Side-chain swaps in a minibinder against a bacterial replication protein

A phenylalanine near the end of the target chain, surrounded by side chains from three binder helices, was the most distinctive residue of the site. The target was a bacterial replication protein, possibly a single domain of it, and the binder had 77 residues. All structures and binding outcomes described here came from computation rather than experiment.

Target sequence: MENNKRVDTRSKTWNILVYPESALTNWKQKLVEEGIFFVCSPLHDKDHLETGELVKPHWHVLLCFTSNKTYQQALEVSQMINGTIPERAKSTGGSIRYMIHIDSPDKYQYKKSDIEVYGNIDIEQYFRISSTDRYELVREMITFI

Starting binder: DKQLRRLVFLIKKNYFRVKSEYPDFKLLDRVFNKIMSILQAIKDGKGDEKELKKELAPLFAEFLEYVFNPAEAVKND

Modelled complex:
Amino acid sequence: MENNKRVDTRSKTWNILVYPESALTNWKQKLVEEGIFFVCSPLHDKDHLETGELVKPHWHVLLCFTSNKTYQQALEVSQMINGTIPERAKSTGGSIRYMIHIDSPDKYQYKKSDIEVYGNIDIEQYFRISSTDRYELVREMITFI
Amino acid sequence: DKQLRRLVFLIKKNYFRVKSEYPDFKLLDRVFNKIMSILQAIKDGKGDEKELKKELAPLFAEFLEYVFNPAEAVKND
């Protein structure tokens, strides 16, 4: 029997949304006071649905725990600040890159400098170009011309 | 059409990656806009595709320099 088919629901990183209209006043400071590390996107106030409709302003927040947390533990943290139901991050880097839509060039592009980091979290590594990415661009350019 | 869409996707992705670090990189903006203009002309069937592709080659080289070594390239901006 292969144990690798079972999905572990715990994670160190959890994605939530925080809406300005419902967020706890000073919610970032509240998380800091509770010792919670997190990364917060720029305010997404220029997102559009595929239909062209404006999306309600929100922050993408990645909760970054020092140990694996259950869904219920992550939910308690989100509820503390009136955040949304948490979703386990598929990847830390993917979650952080999504905060500015860097991999989705057809979406509005937010500034990396507007990402806020609370805690000892190195986000720079997630924005570096890999050798594979370099090769891919060069290959497509060469084959096109 | 599929190849052109993939190329445009990759060019935009790399452009925005560098702009996220260097928002005032004007040389990058200029080369990006020239490339996108030529690619749009090719997509629309305007002008001579063979000549437009010849124009692209040096612009691609310039773009690659900017997006692969932006810290150095921006010093000359």
């Amino acid at each position: 029997m292969e144990n690798n088919k079972r999905v572990d629901t715990r994670s160190k990183t959890w994605n939530i949304l925080v809406y300005p209209e419902s967020a706890l006043t000073n919610w970032k400071q509240k998380l800091v006071e509770e010792g919670i590390f997190f990364v917060c996107s720029p305010l997404h106030d220029k997102d559009h649905l595929e239909t062209g409709e404006l999306v309600k302003p929100h922050w993408h927040v990645l909760l970054c725990f020092t140990s694996n947390k259950t869904y219920q533990q992550a939910l308690e943290v989100s509820q503390m600040i009136n955040g949304t139901i948490p979703e386990r991050a598929k990847s830390t880097g993917g979650s952080i890159r999504y905060m500015i839509h860097i991999d989705s060039p057809d979406k509005y592009q937010y500034k990396k400098s507007d990402i806020e980091v609370y805690g000892n979290i190195d986000i720079e590594q997630y924005f570096r170009i890999s050798s594979t990415d370099r090769y891919e661009l060069v290959r497509e350019m060469i084959t096109f011309i | 059409d599929k190849q052109l869409r993939r190329l445009v996707f990759l060019i935009k992705k790399n452009y925005f990656r560098v702009k996220s670090e260097y928002p005032d990189f004007k040389l990058l903006d200029r080369v990006f806009n020239k490339i996108m203009s030529i690619l749009q002309a090719i997509k629309d069937g305007k002008g001579d595709e063979k000549e437009l592709k010849k124009e692209l080659a040096p612009l691609f080289a310039e773009f690659l320099e900017y997006v692969f070594n932006p810290a150095e390239a921006v010093k000359n901006d």

That phenylalanine, F144, lay against binder L4, L7, L39, I42 and L56. The binder's first helix continued past target E140 and L137 to the loop around P105, while its third helix covered target M141 and V138. Each round altered the parent, meaning the best design so far, and was compared with it. Swaps were carried forward only where stated.

In round 1, F16K was predicted to destabilize the complex. Binder F16 had rested against target P105 and Q109, whereas lysine only grazed P105. Binder K12 also lost contact with that proline, and K13 its salt bridge to target D103, suggesting that the ring helped seat this stretch of helix.

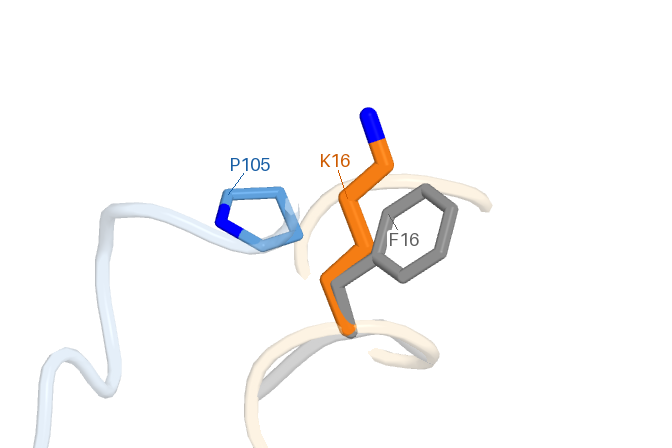
F16K is shown beside target P105, with the old side chain in gray, the new one in orange and target residues in blue. Dashes in these pictures mark polar contacts in a single prediction; the discussion ignores those that don't recur across predictions.

Round 2 combined R6K and A57G, which were predicted to be deleterious. Binder K6 kept the salt bridge to target E136 and added one to E140, while position 57 remained marginal to target I145. Salt bridges shifted elsewhere, and binder F68 left target I129. Glycine may have weakened the third helix, but neither swap was tested alone.

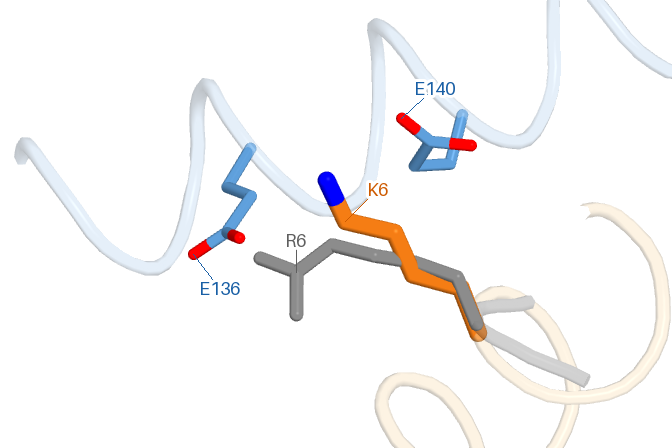
R6K is shown with target E136 and E140.

L7M, in round 3, was predicted to be neutral. Methionine met the same target residues as leucine, E140, M141 and F144, so either flexible or branched nonpolar bulk appeared to suit this position.

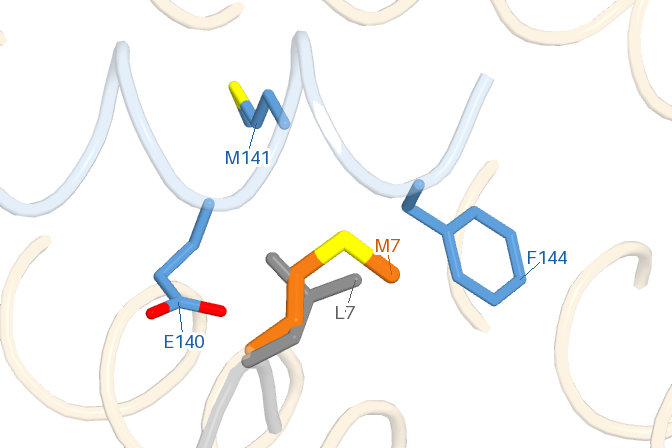
L7M is shown with target E140, M141 and F144.

Round 4 introduced A41K and A71E, with no appreciable change predicted. Neither binder position made lasting contact with the target before or after, which probably explained why the added charges mattered so little.

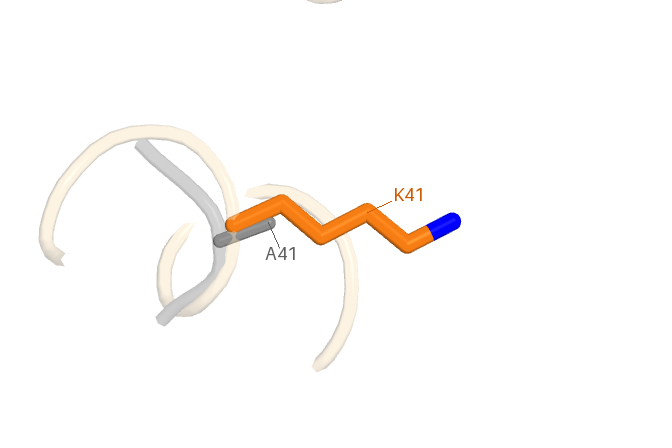
A41K is shown, with no target residue near enough to be drawn.

In round 5, R17F was predicted to stabilize the complex, and this design became the parent. Arginine had touched target I102 and I129; phenylalanine kept both and also reached R97, F127 and R128. An uncharged ring plausibly suited this patch of nonpolar side chains bordered by arginines. Binder K13 also gained a salt bridge to target D133.

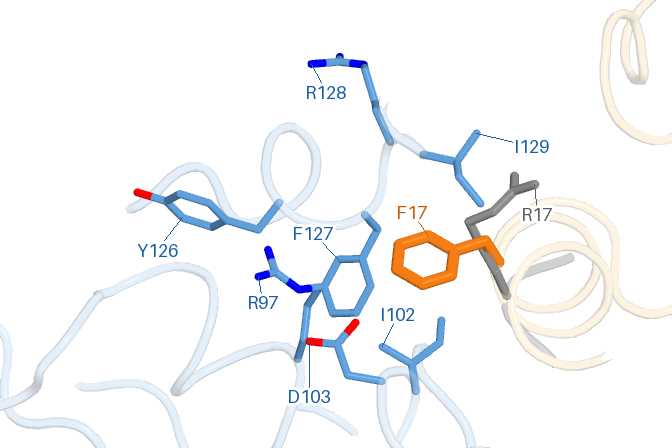
R17F is shown among target R97, I102, D103, Y126, F127, R128 and I129.

K12F, in round 6, was predicted to be strongly deleterious. The new ring still lay against target P105 but could not replace the lysine's salt bridge to target D106. That charge pair was apparently worth more than added hydrophobic surface.

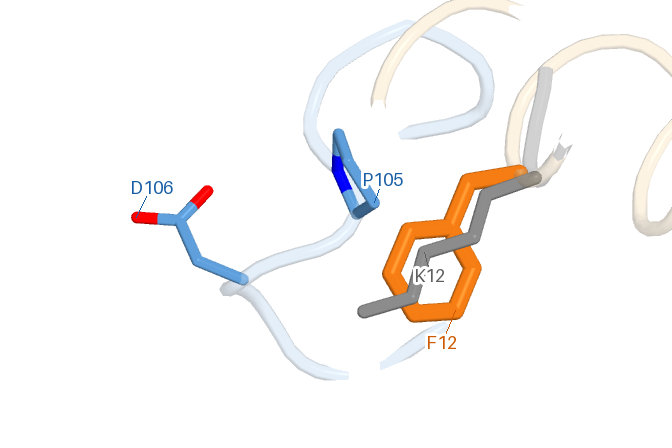
K12F is shown with target P105 and D106.

Round 7 paired K12V with F68Y and was predicted to destabilize the complex greatly. Valine likewise retained target P105 and gave up the bridge to D106. Binder Y68 stayed against target R134, with a backbone hydrogen bond to it, but lost V138. The result fitted a need for lysine at position 12, although the tyrosine could have contributed.

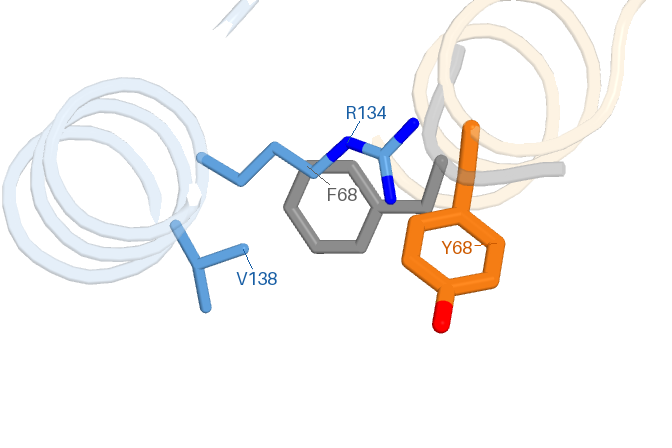
F68Y is shown with target R134 and V138.

In round 8, N14E and F17R together were predicted to be deleterious. Binder E14 kept the contacts with target I129 and L137 but brought negative charge close to target D133. The restored arginine hydrogen-bonded to the backbone of target F127, yet lost the ring's packing against R97, F127 and R128. Either change could have been costly.

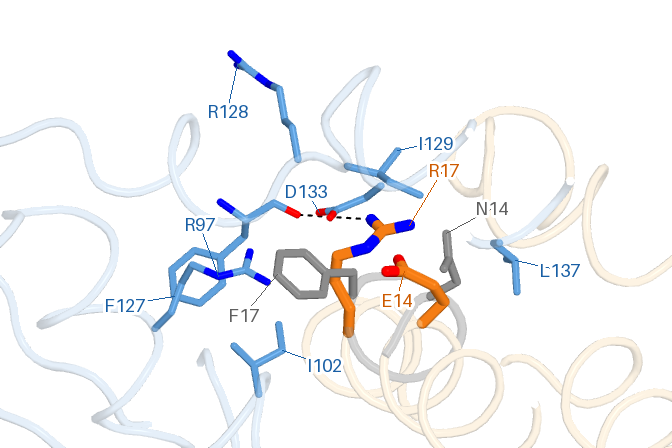
F17R and N14E are shown with target R97, I102, F127, R128, I129, D133 and L137.

F9L and F17W, in round 9, were predicted to be highly destabilizing. Leucine only brushed target P105, against which binder F9 had been seated. Tryptophan preserved the contacts of F17 and added a hydrogen bond to target D103. Weaker proline packing was the more visible loss, but a cost from the larger ring could not be excluded.

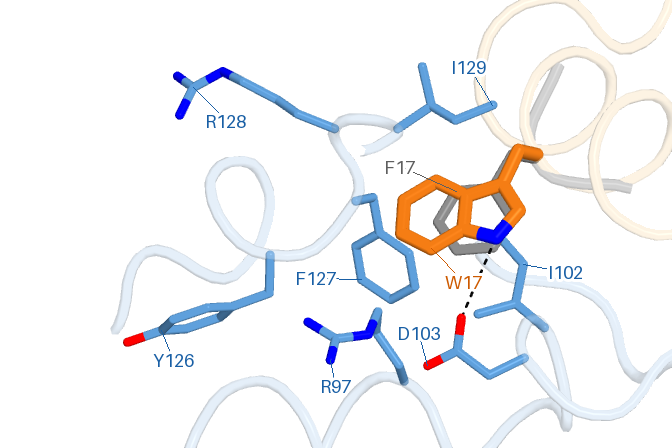
F17W is shown among target R97, I102, D103, Y126, F127, R128 and I129.

Round 10 made R6L and V67A, and was predicted to destabilize the complex. Binder L6 still touched target E140 but had no salt bridge to E136. Alanine gave up the valine's faint contacts with target R134 and L137, and binder F63 lost target M141. The electrostatic and packing losses could not be separated.

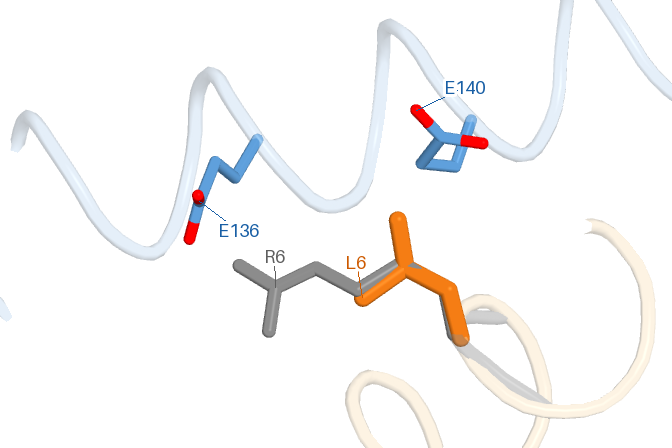
R6L is shown with target E136 and E140.

In round 11, N14E alone was predicted to be severely deleterious. Glutamate again lay near target D133, this time retaining L137 but losing I129, and binder F17 lost target R97. Repulsion between the carboxylates was a likely cause. The milder outcome in round 8 suggested that an arginine at binder position 17 had partly offset the charge.

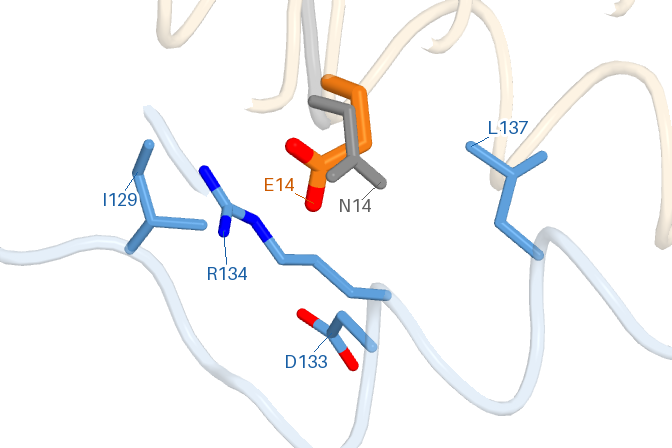
N14E is shown with target I129, D133, R134 and L137.

F60D, in round 12, was predicted to destabilize the complex sharply. Aspartate formed a salt bridge with target R139 but abandoned the ring's contacts with target M141 and I145, and binder F63 lost M141 too. A new ion pair seemed poor compensation for opening this hydrophobic cluster.

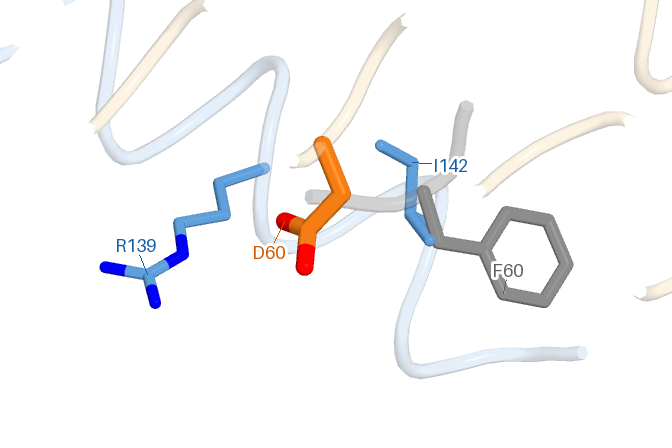
F60D is shown with target R139 and I142.

Round 13 brought N14T and E21D, which were predicted to be beneficial and were both carried forward. Threonine kept target L137, though not I129, and placed no charge near D133. Aspartate, like glutamate, bridged to target K112 while lying near the like-charged E124. The contacts did not explain the gain or assign it to either swap.

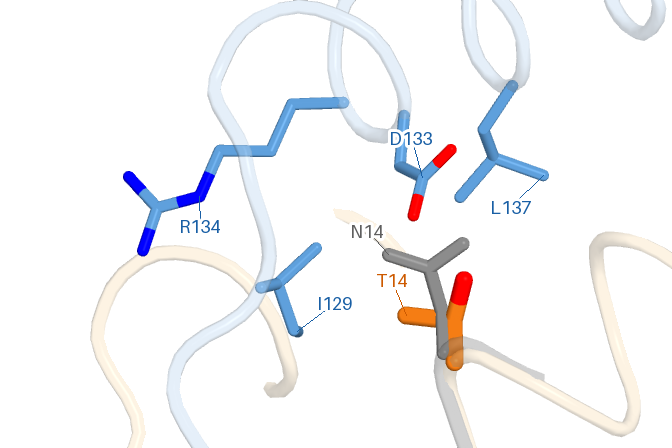
N14T is shown with target I129, D133, R134 and L137.

In round 14, D21M was predicted to stabilize the complex, giving a new parent. Methionine only skimmed target K112, E124 and F127, so both the salt bridge and the unfavorable charge pairing disappeared. Binder T14 gained contact with target I129, K13 with D133, and F63 with L137. Relief of repulsion and closer packing elsewhere may have outweighed the lost bridge.

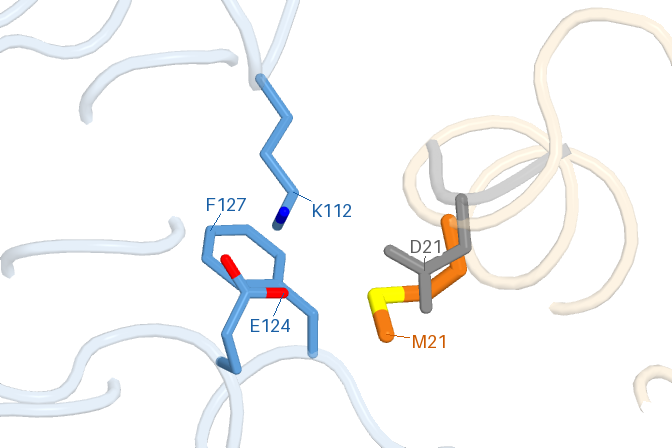
D21M is shown with target K112, E124 and F127.

L10Y, in round 15, was predicted to be neutral. Tyrosine kept target E136 and L137 but lost E140. Binder R6 gained a salt bridge to E140 while approaching the positive charge of target R139, and these changes may have roughly cancelled.

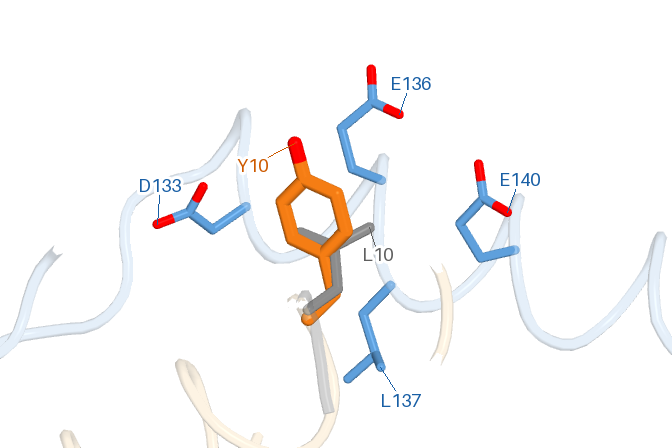
L10Y is shown with target D133, E136, L137 and E140.

In round 16, F16M was predicted to be strongly deleterious. Methionine retained target Q109 but lost P105. As with lysine at this position, a flexible chain seemed unable to replace a flat aromatic face against the proline ring.

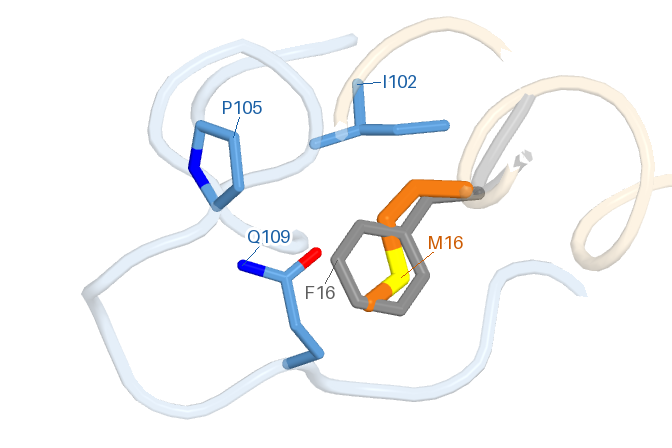
F16M is shown with target I102, P105 and Q109.

The best design overall came from round 14 and differed from the start by N14T, R17F and E21M. Its interface was modelled with confidence, and its predicted binding was far better than that of the starting binder.

Final binder: DKQLRRLVFLIKKTYFFVKSMYPDFKLLDRVFNKIMSILQAIKDGKGDEKELKKELAPLFAEFLEYVFNPAEAVKND

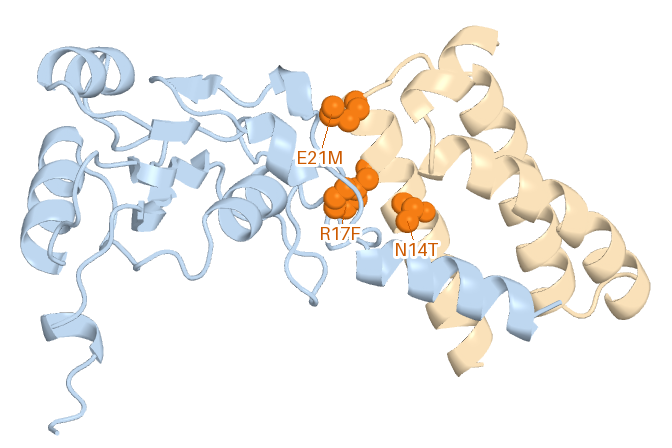
The whole final complex is shown with the target in pale blue, the binder in pale orange and the side chains that differ from the start as orange spheres.

For this target, the predictions favored a hydrophobic cover over target L137, V138, M141, F144 and I145. Binder F60 appeared important there, and position 7 accepted leucine or methionine; most other residues of that cover went untested. Along the first helix, they favored phenylalanine at binder position 17 against target I102, F127 and I129, phenylalanine at 16 against target P105, and, less certainly, the same at 9. Binder K12 was preferred opposite target D106, and R6 opposite target E136 on weaker evidence. The best design had a small uncharged residue at binder position 14 and methionine at 21, while position 10 tolerated leucine or tyrosine.

The predictions disfavored negative charge near target D133, aspartate in place of binder F60, flexible replacements for binder F16 and loss of the salt bridge to target D106. Added salt bridges or hydrogen bonds did not rescue designs that had given up nonpolar packing.